Engineer: An asparagine on one helix of the target sits against the first binding loop of our nanobody. The target is cytochrome c-553i from Granulibacter bethesdensis, possibly just one domain of it.

Target sequence: MPHIKTRLAAVLLSVAFAGGAISAAHADDAPDYKKHVKDGKGDKTIAHGYNFYGDNCLRCHGPDGSGSSYAPNLTNSLKTMSYDTFTQTVINGRKNVSTTSDSVMPAFGEVADVVNNLDSIYMYLKARSDGALGRGRPKRFDD

Starting nanobody: QVQLVESGGGLVQPGRSLRLSCAASGYTFIYVRRAWYRQAPGKQRELVASIYSDGSTNYADSVKGRFTISRDNGKNTVYLQMNSLKPEDTAVYYCNVGGNAYWGQGTQVTVSS

Structure prediction before any mutation:
């Protein structure tokens, strides 16, 4: 039997979430690739992102995040997609059904290697999207 | 098999401090955001703090300057140092990896006079 209900102070947390759902963090709640990319080259964090993108995402999203007939060009998508939307999509998957097509993004939430590399995959793709990385395997500046 | 276990919650008076810990097992999380959320009874779960693989952090406005998130990848553990606690900080605190992928069971923090 918690005694918390005898304290009026416990109610103060009810002061509103003005911004919306918990996953609706503001736009700057994202890992920042800028310290991991220099002059079109990446460090080991970017290399991890590239490699795990290749292992898990490329088959559908194409080389360099450029898209395919199966899945969208991620370099375009990430111009407006938040980190939270990115992670929710990768974890939960997505099924897009329209009058002209069906598409399925599989859920990776049970794939621990993908979950562990969400930040590096995001940073690689965001750097591609922003034009900070060119096509192909990123050259290294930290080796 | 991946498990997140929170500890360090309790009952404290306003103005006091607590340090929460979240130990992960079953996989070592290095390259992904770790986060703390909290949920008061009858309320939606809210982000408290997050820390990214590069060490950068983000905080809810209501806790900035009072709470500090940190991570120790060698121990596969994330921490929340909560200073200057207020009654409005009363909630169950949950640790998280990868958005909705992995959640702990929660630890109760109660701040009352």

Analyst: That is the target's N116, numbering each chain sequentially rather than by an antibody scheme. The binder's CDR1 gathers around it, CDR2 lies by the target's D29 loop, and CDR3 reaches the target's I91 and V115. All structures and outcomes here are computed, not measured. Each mutant is compared with the reference, the best design so far.

Engineer: The binder's D54 rests against target K35, and its N58 hydrogen-bonds to target D29. Do D to A at position 54 and N to F at position 58 leave affinity intact?

Analyst: No, predicted affinity drops sharply, and the mutant has no reliable pose. Both replacements remove polar groups facing charged residues, which may matter, but their effects cannot be separated.

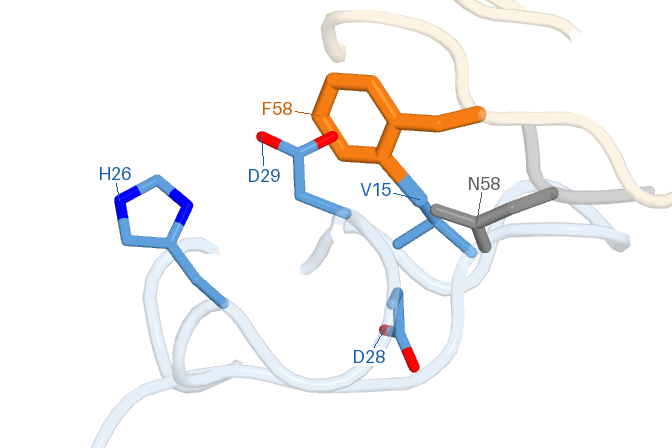
N to F at position 58 near target H26, D28 and D29, with the old side chain gray, the new one orange and target residues blue. Each close-up shows one of several predicted models, with close polar atoms joined by dashes; the text counts only contacts that most of the models share.

Engineer: In CDR3, V97 grazes target V115, while A101 packs against target I91 and V115. Would binding be better or worse after V to Q at position 97 and A to W at position 101?

Analyst: Far worse, the prediction says, with no dependable placement. Tryptophan may overfill the space alanine occupies, or glutamine may suit the nonpolar surroundings poorly.

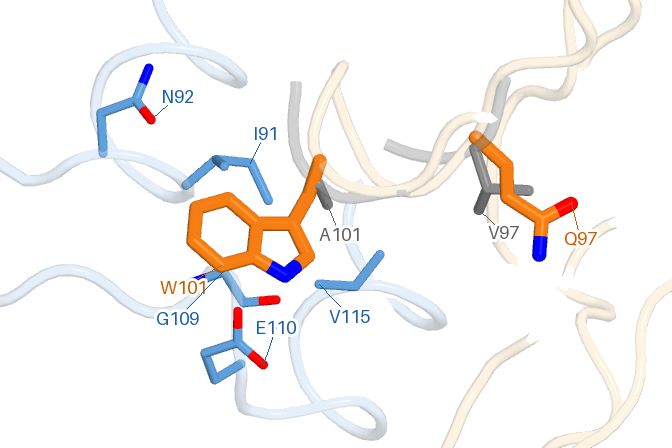
V to Q at position 97 and A to W at position 101, overlaid on the reference pose near target I91 and V115.

Engineer: The binder's Y102 also leans on target V115. Would Y to I at position 102 make it bind any differently?

Analyst: Yes, much more weakly in the model, which finds no convincing pose. Isoleucine is hydrophobic too, so the ring's reach or flat shape may be what counts.

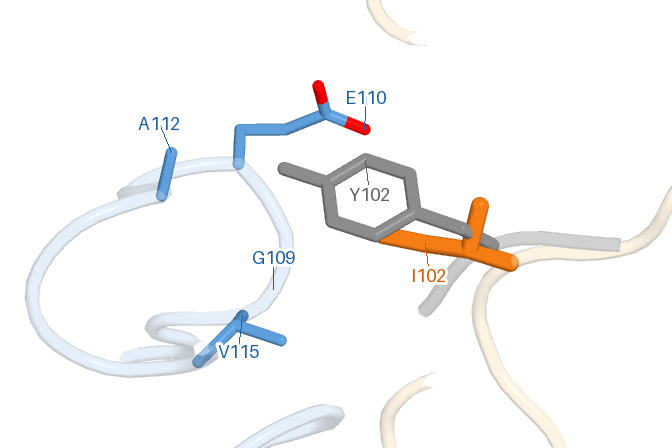
Y to I at position 102, overlaid on the reference pose near target G109, A112 and V115.

Engineer: In CDR2, Y52 hydrogen-bonds to the backbone of target D29 and A30 and packs against both, plus P31 and Y83. D54 touches target K35. What happens with Y to R at position 52 and D to A at position 54?

Analyst: Predicted binding gets much weaker, and the placement is uncertain. Losing the ring could hurt, as could losing the acid beside a lysine.

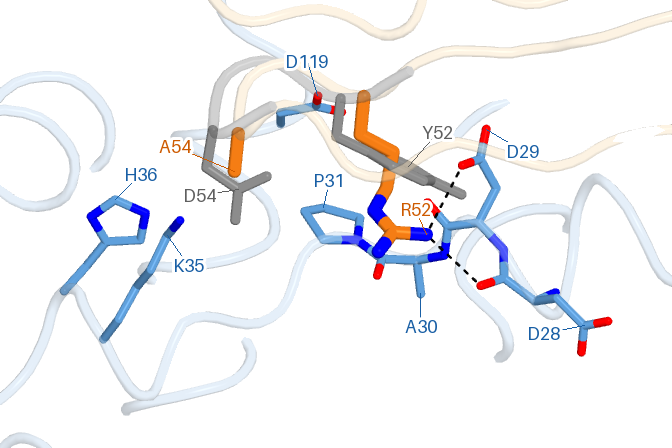
Y to R at position 52 and D to A at position 54 near target D29, P31 and K35.

Engineer: The binder's T28 only brushes target N116, and its S50 makes no lasting contact. True or false: T to S at position 28 with S to Y at position 50 would cost binding.

Analyst: True, much of the predicted binding is lost, along with any clear pose. The old contacts don't explain it, though tyrosine might crowd its neighbors.

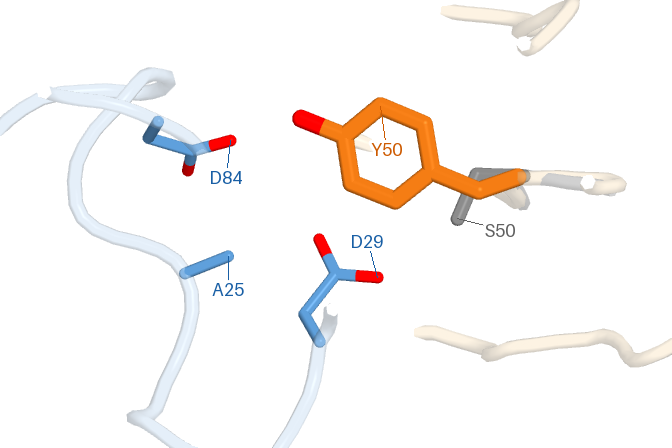
S to Y at position 50, overlaid on the reference pose near target A25, D29 and D84.

Engineer: In CDR1, F29 lies against target N116. In CDR3, G98 skims target I91, V115 and L118. Do F to R at position 29 and G to Y at position 98 leave affinity intact?

Analyst: No, computed affinity falls steeply, with no trustworthy pose. Charge replacing a packing ring and bulk replacing glycine are both plausible causes.

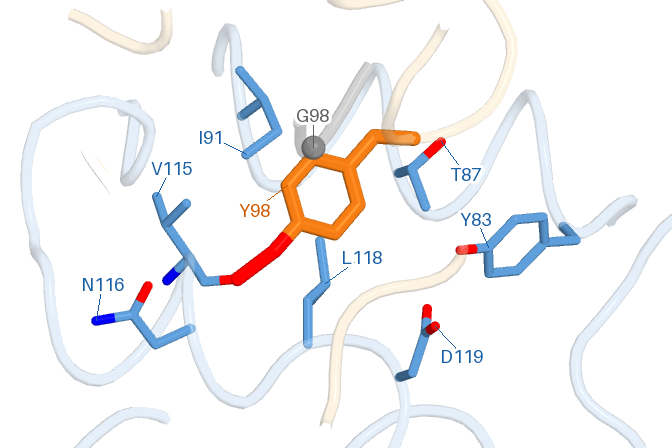
G to Y at position 98 near target T87, I91, V115 and L118.

Engineer: The binder's I30 hydrogen-bonds to target N116 through its backbone. Better or worse after I to S at position 30?

Analyst: Neither, predicted binding is similar, and the reference stays. Serine keeps that bond, presumably because it needs no particular side chain. The pose shifts: binder D54 gains a salt bridge to target K35, while binder Y31 loses hydrogen bonds to target H48, N116 and D119.

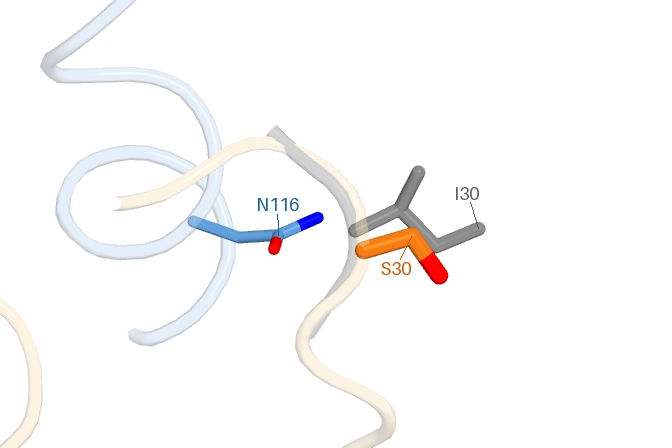
I to S at position 30 beside target N116.

Engineer: Back to the binder's G98, lightly touching target I91, V115 and L118. Would G to S at position 98 alone change binding?

Analyst: Yes, it is predicted to be far weaker, without a settled pose. Even a small side chain is costly, suggesting tight space or a backbone shape that needs glycine.

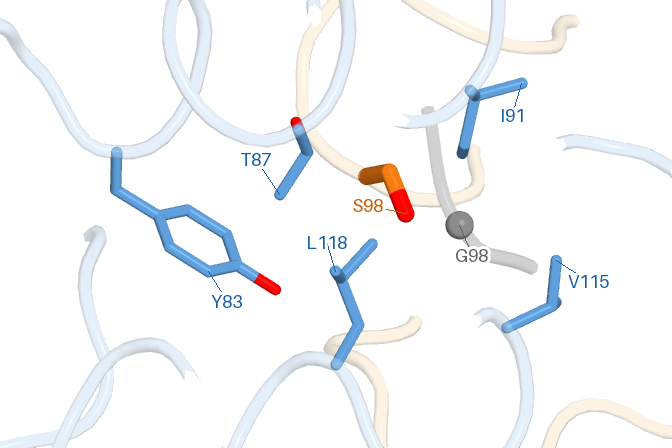
G to S at position 98 near target T87, I91, V115 and L118.

Engineer: In CDR1, R33 packs against target Y83, forms a salt bridge with D84 and bonds to D119 through its backbone. What happens with R to K at position 33?

Analyst: Predicted binding improves, and this mutant becomes the reference. Lysine keeps the Y83 and D119 contacts but pairs with target D29 instead of D84. The pose shifts, bringing binder Y27 and F29 onto target V115, and Y27 trades its hydrogen bond to target D113 for one to the backbone of G109. The slimmer cation may permit a better fit overall.

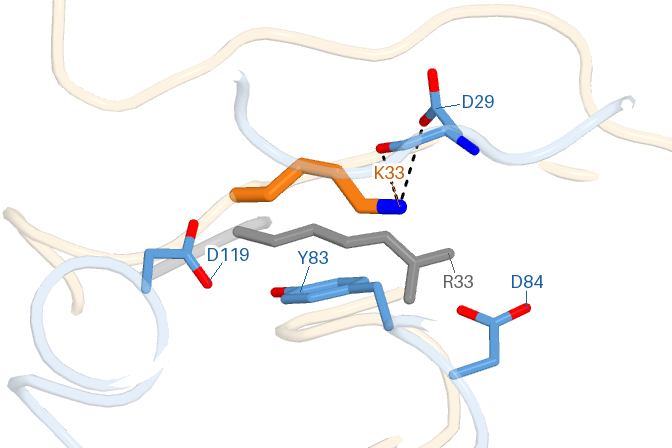
R to K at position 33 near target D29, Y83, D84 and D119.

Engineer: The binder's Y52 now bonds to the backbone of target D29 and packs along D29, A30 and P31. True or false: Y to R at position 52 alone would cost binding.

Analyst: True, the model loses binding. Arginine keeps those contacts and adds a salt bridge to target D119, but the pose shifts and binder Y27 and F29 leave target V115. The extra charge pair apparently cannot make up for that rearrangement.

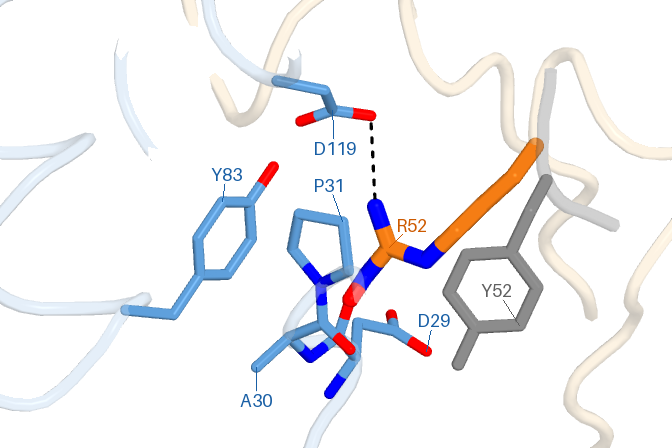
Y to R at position 52 near target D29, P31 and D119.

Engineer: In CDR3, N100 sits against target D84, and its backbone bonds to target T87. Does N to T at position 100 leave affinity intact?

Analyst: No, predicted affinity drops a long way. Threonine touches target I91 instead, and in the shifted pose binder Y27 loses target G109 and V115. Branching next to the backbone may reshape the loop.

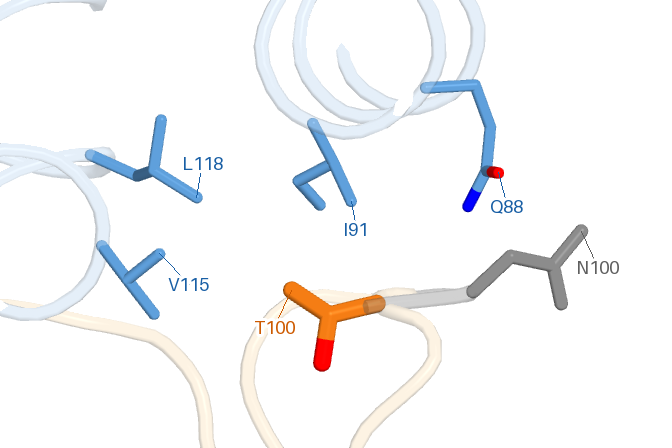
N to T at position 100 near target Q88, I91 and V115, with the old binder overlaid on the new pose.

Engineer: The binder's Y102 now packs against target I91 and V115 and bonds to the backbone of G109. Better or worse after Y to N at position 102?

Analyst: Much worse, apparently, with no credible predicted pose. Neither asparagine nor isoleucine substitutes, so the long aromatic side chain seems important.

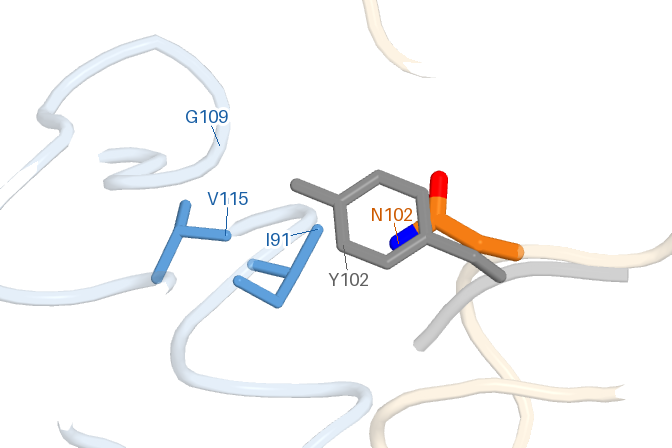
Y to N at position 102, overlaid on the reference pose near target I91, G109 and V115.

Engineer: Binder Y52 lies along target D29 to P31, and binder N100 meets target D84 and T87. Would Y to R at position 52 with N to D at position 100 bind any differently?

Analyst: Yes, more weakly by prediction. Arginine still meets target D29 and P31, aspartate bonds to target N92, and binder Y27 and F29 again leave target V115. This resembles the arginine mutation alone, so aspartate offers no evident rescue.

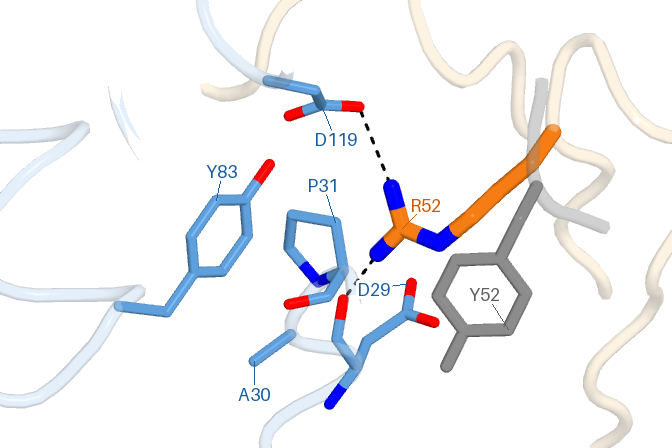
Y to R at position 52 near target D29, P31 and D119.

Engineer: In this reference, binder D54 only grazes target K35 and H36, and binder N58 grazes target D29. What happens with D to Y at position 54 and N to S at position 58?

Analyst: Nothing really; predicted binding is roughly unchanged, and the reference stays. Tyrosine bonds to the backbone of target D32 and packs against H36 and M123, while serine remains marginal. These positions seem to have some latitude in this pose, but added contacts bring no clear gain.

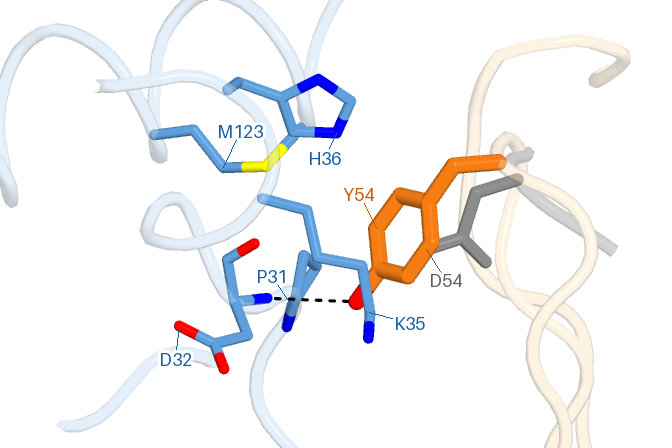
D to Y at position 54 near target D32, K35, H36 and M123.

Engineer: In CDR1, T28 brushes target N116, and Y31 now only skims target N116, N117, D119 and S120. True or false: T to W at position 28 with Y to E at position 31 would cost binding.

Analyst: False; it gains predicted binding and becomes the reference. Glutamate hydrogen-bonds to target H48 and S120, packs against N117, and pairs its backbone with those of N116 and D119. Binder W28, F29 and I30 all gain backbone bonds to target N116, though binder Y102 loses its bond to target G109. Glutamate may anchor the loop by accepting hydrogen bonds, but neither mutation can be credited alone.

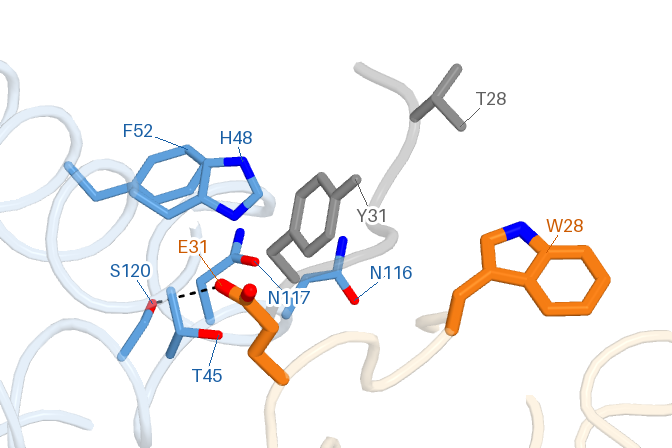
T to W at position 28 and Y to E at position 31 near target H48, N116, N117 and S120.

Engineer: Binder F29 packs against target V115 and bonds through its backbone to N116. Binder Y52 bonds to target D29 and covers A30 and P31. Do F to W at position 29 and Y to W at position 52 leave affinity intact?

Analyst: No, modelled affinity falls heavily, and no pose is reliable. Either larger ring might fit badly, and position 52 also loses its hydroxyl.

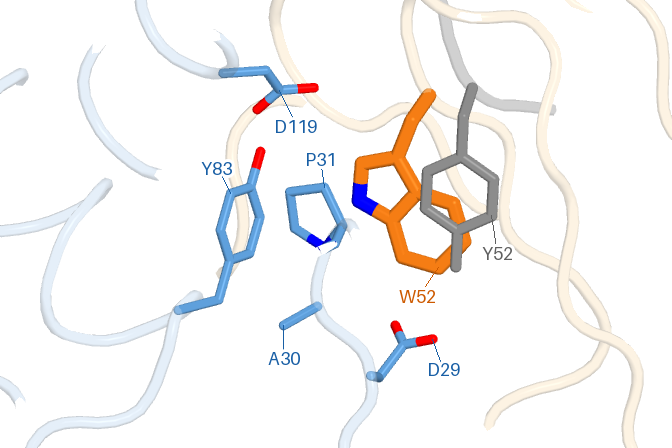
Y to W at position 52 near target D29, A30, P31 and Y83.

Engineer: Binder E31 bonds to target H48, S120, N116 and D119, and binder Y52 to target D29. Better or worse after E to I at position 31 and Y to F at position 52?

Analyst: Far worse in the prediction. Isoleucine merely touches target N116, while phenylalanine packs against target D29, A30, P31 and Y83 without hydrogen bonds. The pose shifts, and binder W28 loses its bond to target N116. Stripping polar groups from both sites probably explains it, in unknown proportions.

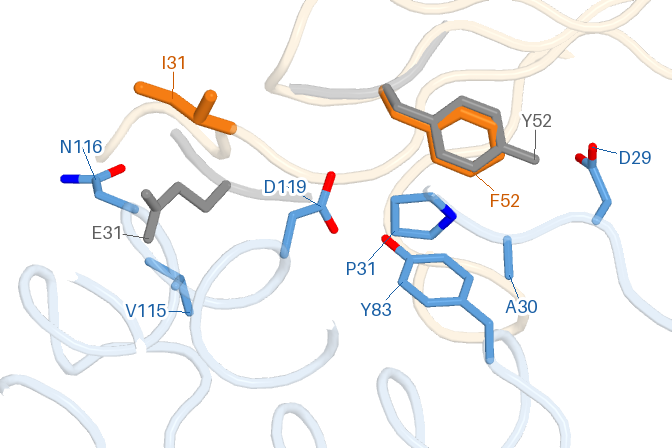
E to I at position 31 and Y to F at position 52 near target D29, N116 and D119, with the old binder overlaid on the new pose.

Engineer: Which design comes out best?

Analyst: The one carrying T to W at position 28, Y to E at position 31 and R to K at position 33. It is predicted to bind far better than the start, with a confidently modelled interface.

Final nanobody: QVQLVESGGGLVQPGRSLRLSCAASGYWFIEVKRAWYRQAPGKQRELVASIYSDGSTNYADSVKGRFTISRDNGKNTVYLQMNSLKPEDTAVYYCNVGGNAYWGQGTQVTVSS

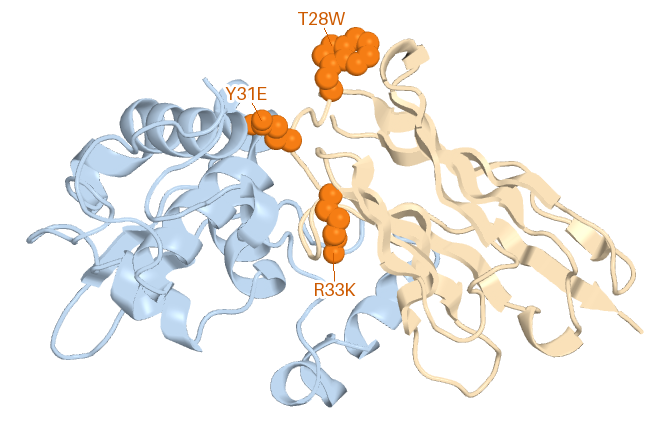
The whole final complex, with the target pale blue, the binder pale orange and side chains that differ from the start as orange spheres.

Engineer: So what does this target want from a binder?

Analyst: The predictions favor a CDR1 whose backbone, from positions 28 to 31, hydrogen-bonds to target N116. Glutamate at binder position 31, adopted together with tryptophan at 28, suits target H48 and S120. Target D29 is served by lysine at binder position 33 and tyrosine at 52. Around target V115 and I91, the favored arrangement keeps the binder's aromatic Y27, F29 and Y102, with glycine at 98 and asparagine at 100 nearby.

Binder positions 30, 54 and 58 tolerate some substitutions. The predictions argue against a side chain at 98, threonine at 100, arginine at 52, losing the ring at 102, and stripping the polar groups from 31 and 52 together. A new contact seems worth little if it pulls CDR1 off target V115.